Biochemist: The target is a Cro/CI family transcriptional regulator from Pseudomonadota: MFKQKLIDHFVTATAAAKALGVSKSTVSLWKESVPWKYALLAEKLTNGAIKYDPVAYQKHNETAD

The starting antibody Fv, numbered sequentially along each chain, is: VH: QVQLLQSGAELVRPGASVTLSCKASGYTFTKFSIHWVKQTPVRGLDWIGAFIPIVDIEASNQKVKGRAILTADKSSSTAYMELRSLTSEDSAVYYCTRNDVRIGFDVWGTGTTVTVSS VL: DVLMTQTPLSLPVSLGGQASISCRSSQSLDEKDGYNWFEWYLQKPGQSPKLLIYKISSRASGVPDRFSGSGSGTDFTLKISRVETEDLGVYYCFQKDDDTHTFGGGTKLEIK

Backbone model:
């Protein structure tokens, strides 16, 4: 999930951070993609308007990074 | 037909508060954020902030934080903006508009004129 | 914060002529994550604003092809060929990024 797609749906980085229960500076540190756990949460919060793609995150889940 | 119907003109005194409404129809209210835009002759259009109904979260311009309070009622598909501690600089036309994340502000309300006068 | 400066403030044109409106941002608006959020709006006299152009150059539904948008970085342009009376009003550019959402100051298009 691209970070910009998250911000497009939540209007601002600050509102996205509030929705996900993280600080704005935490969102700012994400480079291009949203960490998998917050991508899942965003899908749940938006009733699927934002889609989590498990294939895109499968390598992280297997390595437990 | 997608529409945003705004409440009527307001004449208020300095220091008072006012609440403007924006009733949405013709679409699923929770699929779009509702944005508020101020218009004056001198400054033109100014973005105030937005409300995101599906998560019940406000995104506001830092300059108006605490003075403009954005809310919504999902059961009536109505967005609200409360303006507090009004001054003559708050005299303006206020628009609500719907944001489509793919294209932008595609539907606008008709505007509500607020006049702050002593 | 990003500031948006429009020029000219007032643009008189002849019917059937061409108009060119400039918008300059205080910071580069180049694509950061594959998106570029720059839009043009028109407010006709007595009406609400309406979307004309999104993503710099894409025309909104119902907008004639005589409207074209272009630009990158800090410099953006709206061009209107064969100006009609229905084109009169105030044009606003608009940007949105992670933190700020900013309209330009407006350009009033007038008939000579």
């Amino acid at each position: 999930m691209f970070k910009q797609k998250l911000i497009d749906h939540f209007v601002t980085a600050t509102a996205a951070a509030k929705a996900l229960g993280v600080s704005k500076s935490t969102v700012s540190l994400w480079k291009e993609s949203v960490p998998w756990k917050y991508a899942l949460l965003a899908e749940k919060l938006t009733n699927g308007a934002i889609k989590y793609d498990p294939v895109a995150y499968q390598k992280h889940n297997e390595t437990a990074d | 037909q997608v529409q945003l119907l705004q409440s009527g003109a307001e004449l208020v005194r300095p220091g008072a508060s006012v609440t403007l409404s924006c009733k949405a129809s013709g679409y699923t209210f929770t699929k779009f954020s509702i944005h508020w835009v101020k218009q004056t002759p001198v400054r033109g259009l100014d973005w105030i902030g937005a409300f995101i109904p599906i998560v019940d979260i406000e995104a506001s311009n830092q300059k108006v934080k605490g003075r403009a309070i954005l809310t919504a009622d999902k059961s009536s598909s109505t967005a609200y903006m409360e303006l507090r501690s009004l001054t003559s600089e708050d005299s303006a036309v206020y628009y609500c508009t719907r944001n489509d994340v793919r294209i932008g502000f595609d539907v606008w309300g008709t505007g509500t004129t607020v006049t702050v006068s002593s | 914060d990003v500031l948006m400066t429009q020029t000219p403030l007032s643009l008189p044109v002849s019917l059937g002529g061409q108009a060119s409106i400039s918008c300059r941002s205080s910071q580069s608006l180049d694509e950061k994550d594959g998106y570029n959020w720059f839009e043009w709006y028109l407010q006709k006299p007595g009406q609400s604003p309406k979307l004309l152009i999104y993503k710099i150059s894409s025309r909104a539904s119902g907008v004639p092809d005589r409207f074209s948008g272009s630009g990158s970085g800090t410099d953006f342009t709206l061009k209107i060929s064969r100006v009609e009376t229905e084109d009169l009003g105030v044009y606003y550019c608009f940007q949105k990024d992670d933190d700020t959402h900013t309209f330009g100051g407006g350009t009033k298009l007038e008939i000579k």

Structural biologist: Every structure and binding change here is a computational prediction, unconfirmed by measurement.

Biochemist: The first round combines VH phenylalanine 105 to leucine, VL tryptophan 37 to arginine and VL serine 58 to asparagine. Is this variant worse at binding than the starting design?

Structural biologist: No, it is predicted to be better, and becomes the incumbent with all three mutations. In CDR-L1, Trp37 hydrogen-bonds to target Asp8; arginine forms a salt bridge there and also lies against target Gln4. The other two positions make no lasting contact before or after. Charge pairing is a plausible cause, though this round cannot apportion credit.

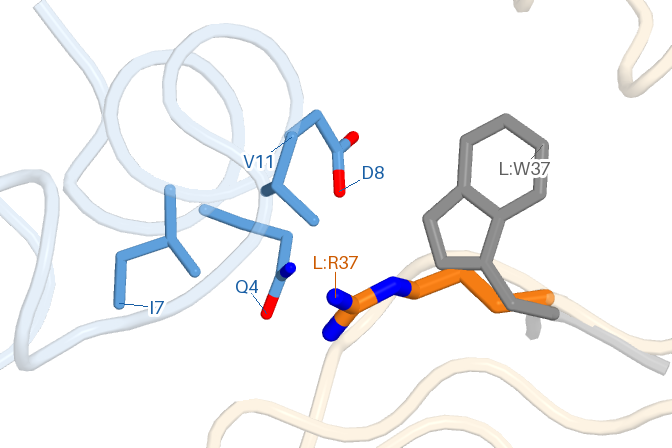
VL tryptophan 37 (gray) to arginine (orange), with target Gln4, Ile7, Asp8 and Val11 (blue). In every panel, a dashed line is a polar contact in that particular model; the text follows the consensus of the predictions, so the two can differ.

Biochemist: Describe binding with VH isoleucine 52 to lysine, VL aspartate 33 to glutamate and VL aspartate 97 to alanine.

Structural biologist: It is predicted to be far weaker than the incumbent's. Ile52, in CDR-H2, rests on target Phe10 and Val11; lysine trades that for a hydrogen bond to the target's His9 backbone. VL position 33 shifts from target Gln4 to Phe2, and VL 97 loses a faint touch on Val11. I suspect the lost hydrophobic packing most.

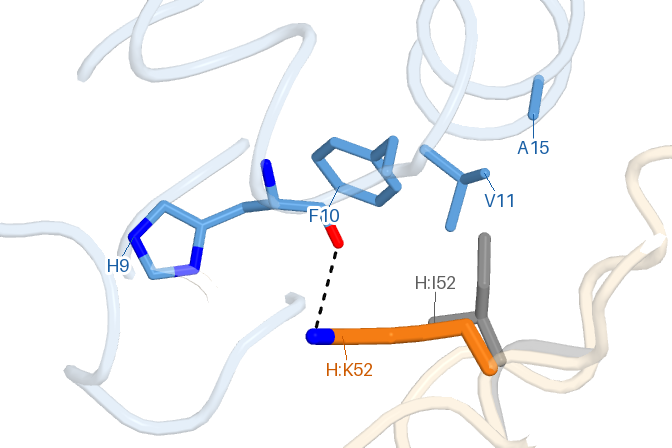
VH isoleucine 52 to lysine, with target His9, Phe10 and Val11.

Biochemist: Does VL tyrosine 35 to isoleucine enhance affinity?

Structural biologist: Yes, predicted affinity rises, and this becomes the incumbent. The CDR-L1 tyrosine only grazes target Gln4, and isoleucine only grazes Lys5. Nearby, VL Asp33 gains packing on target Phe2 and VL Arg37 on target Asp8, although Asp33 also nears that like charge. Removing the ring may let the loop settle, but direct contacts explain little.

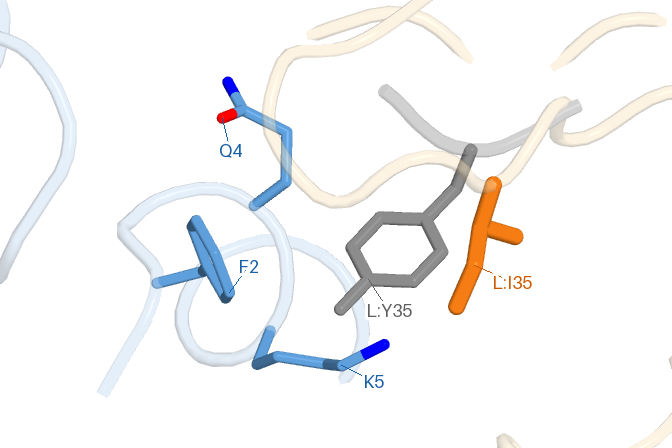
VL tyrosine 35 to isoleucine, with target Phe2, Gln4 and Lys5.

Biochemist: Are VL aspartate 98 to phenylalanine, aspartate 99 to glutamate and histidine 101 to tyrosine tolerated together?

Structural biologist: No, much of the predicted affinity is lost. These CDR-L3 replacements keep the old contacts and add more: Phe98 reaches target Gln4, Glu99 hydrogen-bonds to target Ala13 and Thr14, and Tyr101 presses on target Val11. However, VH Trp47 leaves Val11, and some CDR-L1 contacts go. Three larger side chains may crowd the interface.

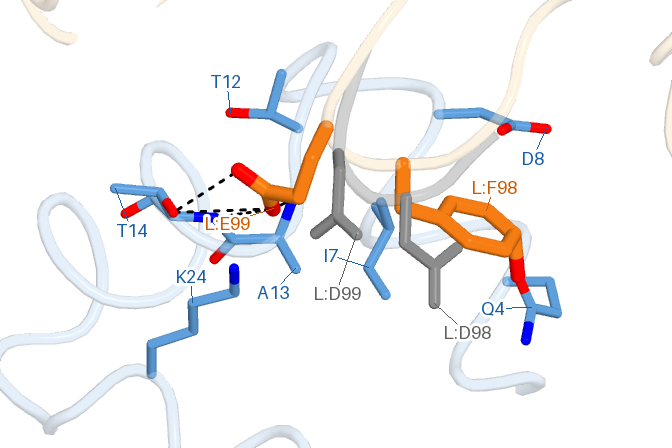
VL aspartate 98 to phenylalanine and aspartate 99 to glutamate, with target Gln4, Ala13, Thr14 and Lys24.

Biochemist: If we swap in VH isoleucine 52 to arginine, isoleucine 57 to tryptophan and glutamate 58 to leucine, does the binder hold on differently?

Structural biologist: Yes, its modelled hold is far poorer, and it adopts a different pose. Arg52 abandons target Phe10 and Val11 for Asp8 and His9. Ile57 covers target Ala15, Lys18 and Ala19, whereas tryptophan moves to Phe10. Leu58 loses the glutamate's slight touch on Ala15. The new bonds, including a salt bridge to Asp8, apparently cannot replace the original packing.

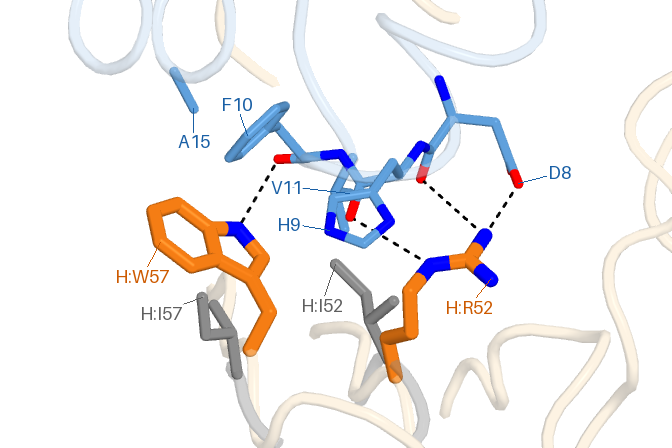
VH isoleucine 52 to arginine and isoleucine 57 to tryptophan, with the old binder laid onto the new pose beside target Asp8, His9 and Phe10.

Biochemist: Do VH isoleucine 57 to aspartate, VH alanine 59 to valine and VL arginine 37 to leucine weaken or strengthen the association?

Structural biologist: They are predicted to weaken it, and the pose shifts. Asp57 pairs with target Lys18 but leaves both neighbouring alanines. Val59 keeps the alanine's contacts with target Val11 and Thr12, while Leu37 cannot keep the salt bridge to target Asp8. Either lost interaction could be responsible.

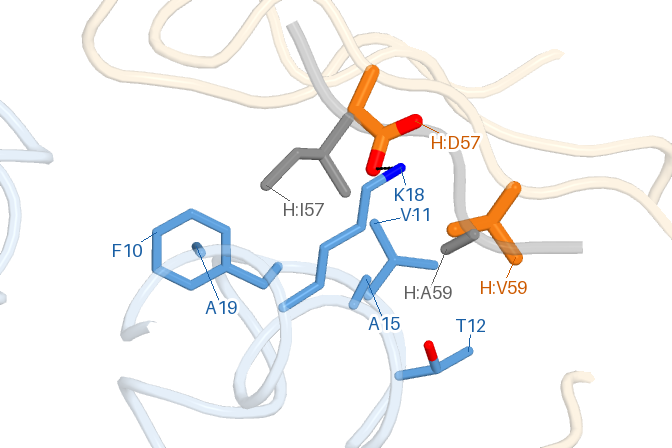
VH alanine 59 to valine and isoleucine 57 to aspartate, with target Val11, Thr12, Ala15, Lys18 and Ala19.

Biochemist: Is VH isoleucine 52 to serine worse at binding than the incumbent?

Structural biologist: Yes, far worse in the prediction. Small, polar serine leaves target Phe10 and Val11 and merely brushes His9. VL His101 also loses its hydrogen bond to the Val11 backbone. This single mutation suggests that VH 52 needs hydrophobic bulk, consistent with the lysine and arginine rounds.

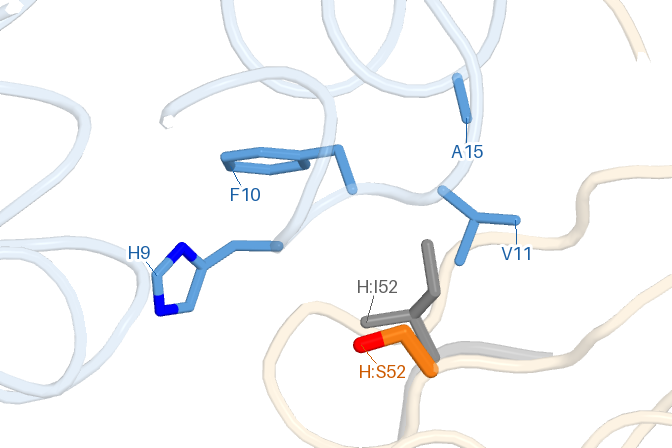
VH isoleucine 52 to serine, with target His9, Phe10 and Val11.

Biochemist: Describe how VH isoleucine 57 to histidine binds.

Structural biologist: More weakly than the incumbent, as modelled. Histidine keeps target Lys18 and Ala19 but loses Ala15. A flat, polar ring probably fits this helix face less well than a branched aliphatic chain.

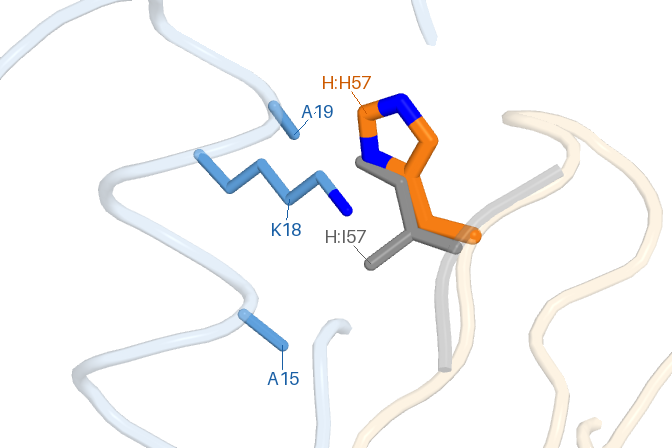
VH isoleucine 57 to histidine, with target Ala15, Lys18 and Ala19.

Biochemist: Does VH serine 33 to tyrosine enhance affinity?

Structural biologist: No, computed affinity is diminished. The CDR-H1 serine skims target Val11, while tyrosine lies against target His9 and hydrogen-bonds to it. Meanwhile VH Val101 comes off target Asp8 and the CDR-L1 contacts rearrange, so the ring may gain its place at other residues' expense.

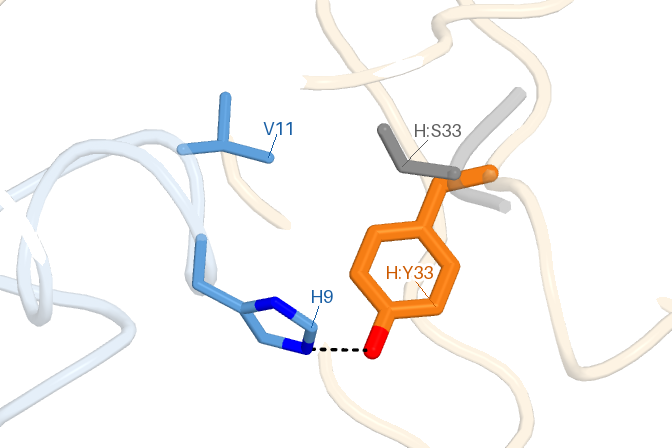
VH serine 33 to tyrosine, with target His9 and Val11.

Biochemist: Is VL arginine 37 to leucine tolerated on its own?

Structural biologist: No, predicted affinity drops. Leucine still packs against target Gln4 and Asp8, but the salt bridge to Asp8 is gone. That suggests arginine's charge is worth having despite the positive target Lys5 nearby.

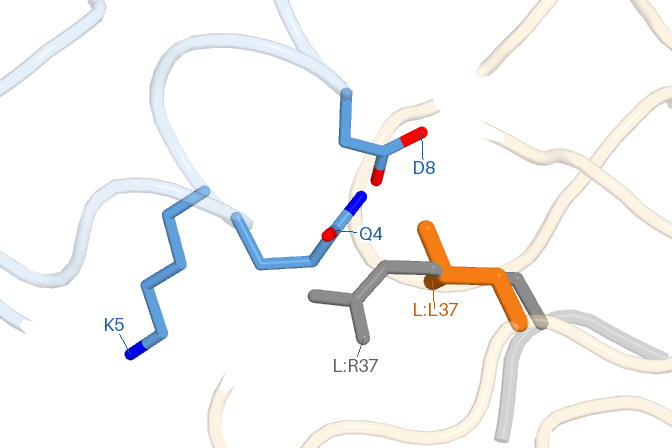
VL arginine 37 to leucine, with target Gln4, Lys5 and Asp8.

Biochemist: With VL aspartate 97 to glutamate, does the binder hold on differently?

Structural biologist: Yes, its predicted hold loosens. Aspartate just reaches target Val11, and glutamate makes no lasting contact. VL Asp99 gains hydrogen bonds to the target backbone, while VL Glu31 and Lys32 lose their packing. The effect may be indirect, through loop shape; the contacts don't settle it.

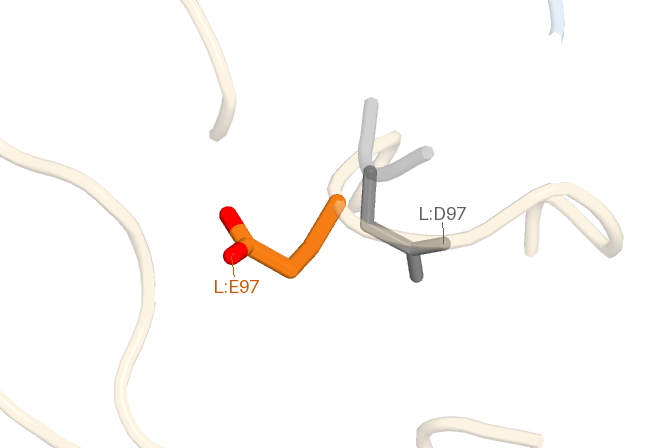
VL aspartate 97 to glutamate, with no target residue close enough to draw.

Biochemist: Does VL isoleucine 35 to aspartate weaken or strengthen the association?

Structural biologist: Neither: predicted binding is about the same, so isoleucine stays. Aspartate turns a glancing contact with target Lys5 into a salt bridge, while VL Arg37 loses packing on target Asp8. Those changes may cancel, or the new pair may barely repay the cost of shedding water.

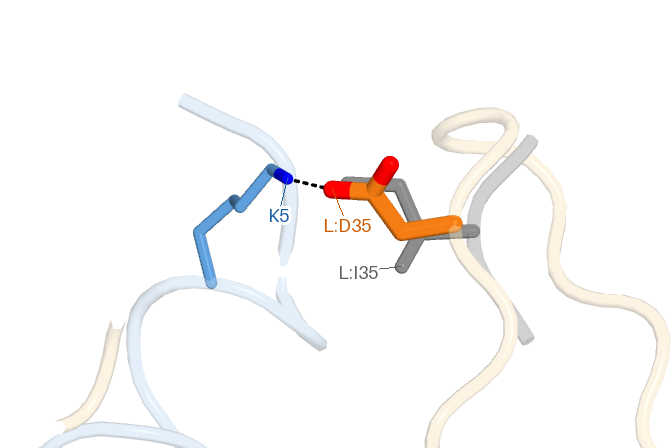
VL isoleucine 35 to aspartate, with target Lys5.

Biochemist: Is VH valine 55 to phenylalanine worse at binding than the incumbent?

Structural biologist: Yes, it is computed to be far worse. The CDR-H2 valine sits against target Phe10, and phenylalanine keeps that contact and adds Leu45. The contacts don't explain the loss, though the ring may be too large for the space.

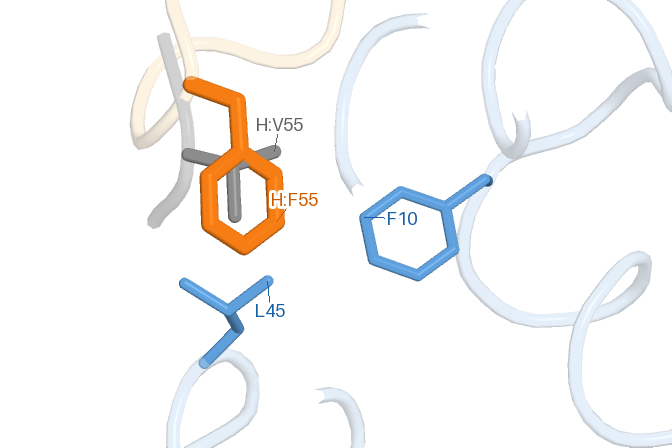
VH valine 55 to phenylalanine, with target Phe10 and Leu45.

Biochemist: Describe binding with VH isoleucine 57 to tryptophan alone.

Structural biologist: It is expected to be much weaker. Tryptophan retains only target Lys18, losing both Ala15 and Ala19. As with histidine and aspartate, weaker predicted binding accompanies poorer cover of the alanines, so shape seems to matter as well as hydrophobicity.

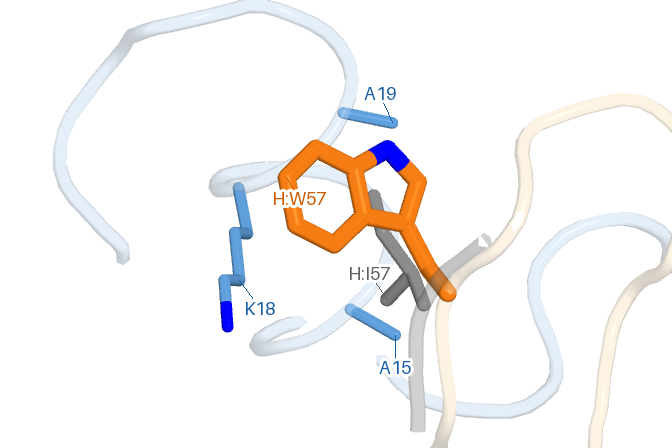
VH isoleucine 57 to tryptophan, with target Ala15, Lys18 and Ala19.

Biochemist: Does VL aspartate 99 to tyrosine enhance affinity?

Structural biologist: No, predicted affinity falls. Aspartate forms a salt bridge with target Lys24, whereas neutral tyrosine only brushes target Thr12. VL Lys32 gains a bridge to target Glu32, but that apparently doesn't compensate.

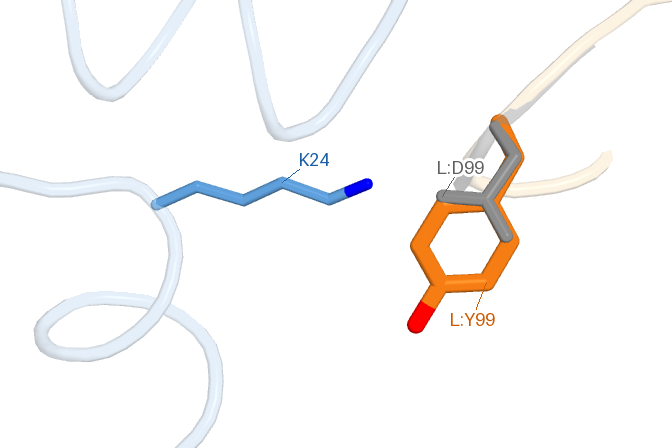
VL aspartate 99 to tyrosine, with target Lys24.

Biochemist: Is VH alanine 59 to glutamine tolerated?

Structural biologist: No, it costs affinity in the model. Alanine fits against target Val11 and Thr12. Glutamine hydrogen-bonds to Thr12 and reaches Thr14, but leaves Val11. Close nonpolar contact seems more valuable here than the added bond.

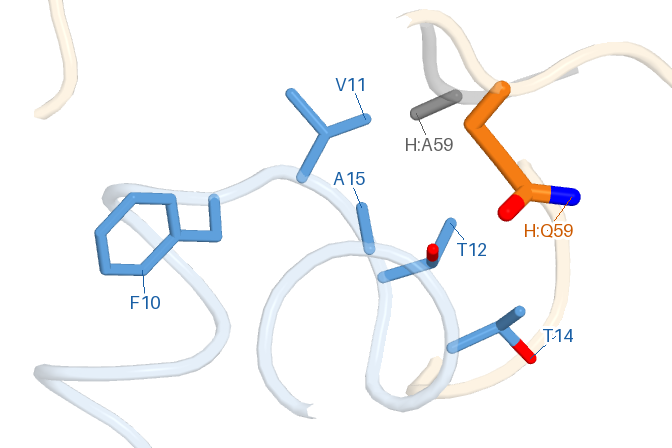
VH alanine 59 to glutamine, with target Val11, Thr12 and Thr14.

Biochemist: If we swap in VH serine 33 to leucine, glutamate 58 to leucine and valine 101 to histidine, does the hold change?

Structural biologist: Yes, it is predicted to loosen greatly. In CDR-H3, Val101 packs against target Asp8 and His9, but histidine scarcely reaches Asp8. Leu33 only skims target His9 and Val11, Leu58 makes no lasting contact, and VH Ala50 comes off Val11. The lost packing probably matters, though no single mutation can be blamed.

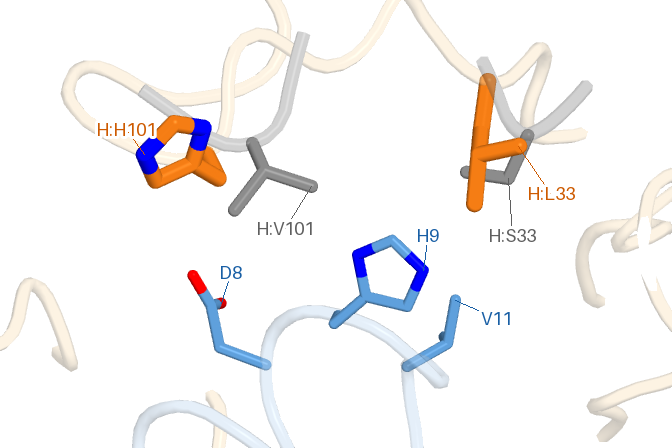
VH valine 101 to histidine and serine 33 to leucine, with target Asp8, His9 and Val11.

Biochemist: Do VH serine 33 to glycine, VL aspartate 98 to serine and VL aspartate 99 to glutamate weaken or strengthen the association?

Structural biologist: They weaken it greatly, by prediction. Gly33 loses a light touch on target Val11. Ser98 preserves the contact with target Ile7 and the backbone hydrogen bond to Ala13. Glu99 keeps the bridge to target Lys24 and adds hydrogen bonds to Ala13 and Thr14. These contacts don't account for so large a loss.

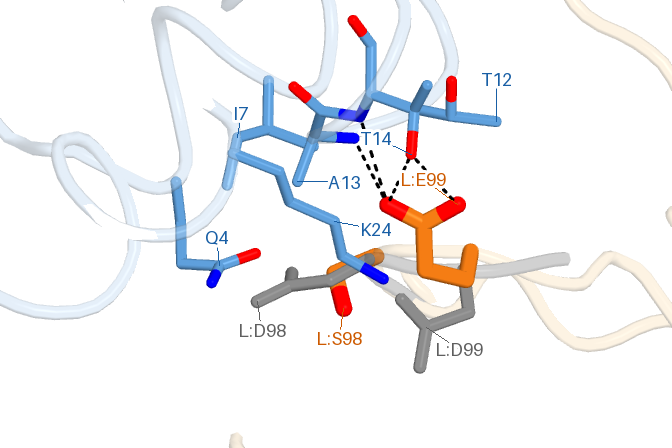
VL aspartate 98 to serine and aspartate 99 to glutamate, with target Ile7, Ala13, Thr14 and Lys24.

Biochemist: Which design is best overall?

Structural biologist: The incumbent from round three, carrying VH Leu105 and VL Ile35, Arg37 and Asn58. It is predicted to bind far better than the start, with a confidently modelled interface.

Its sequence is: VH: QVQLLQSGAELVRPGASVTLSCKASGYTFTKFSIHWVKQTPVRGLDWIGAFIPIVDIEASNQKVKGRAILTADKSSSTAYMELRSLTSEDSAVYYCTRNDVRIGLDVWGTGTTVTVSS VL: DVLMTQTPLSLPVSLGGQASISCRSSQSLDEKDGINRFEWYLQKPGQSPKLLIYKISNRASGVPDRFSGSGSGTDFTLKISRVETEDLGVYYCFQKDDDTHTFGGGTKLEIK

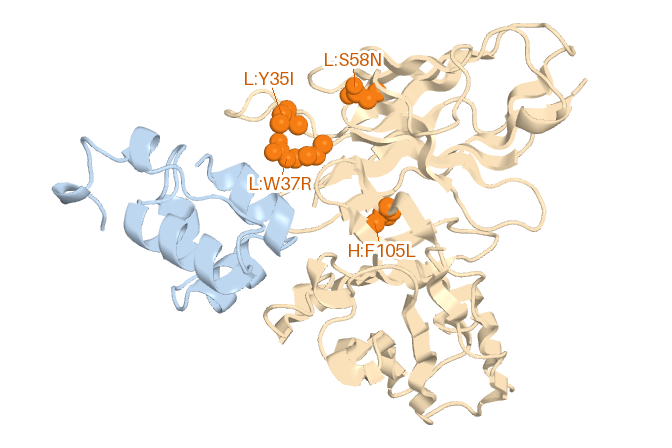
The final complex, with the target pale blue, the binder pale orange and side chains that differ from the start as orange spheres.

Biochemist: What does this target want from a binder?

Structural biologist: The predictions favor a snug, largely hydrophobic fit around target Phe10 and Val11. VH Ile52 covers both, supported by compact VH Val55 and Ala59, while VH His35, Trp47 and Ala50 also surround Val11. VH Ile57 suits the target's Ala15 and Ala19, and VH Val101 lies against its Asp8 and His9.

On VL, they favor a positive Arg37 facing target Asp8 and a negative Asp99 facing target Lys24, with Asp97 left in place. VL 35 does equally well with isoleucine or aspartate.

They disfavor polar replacements at VH 52, rings at VH 33, 55 and 57, and glutamine at VH 59. An extra hydrogen bond or salt bridge is no guarantee of better predicted binding, especially when it displaces close packing.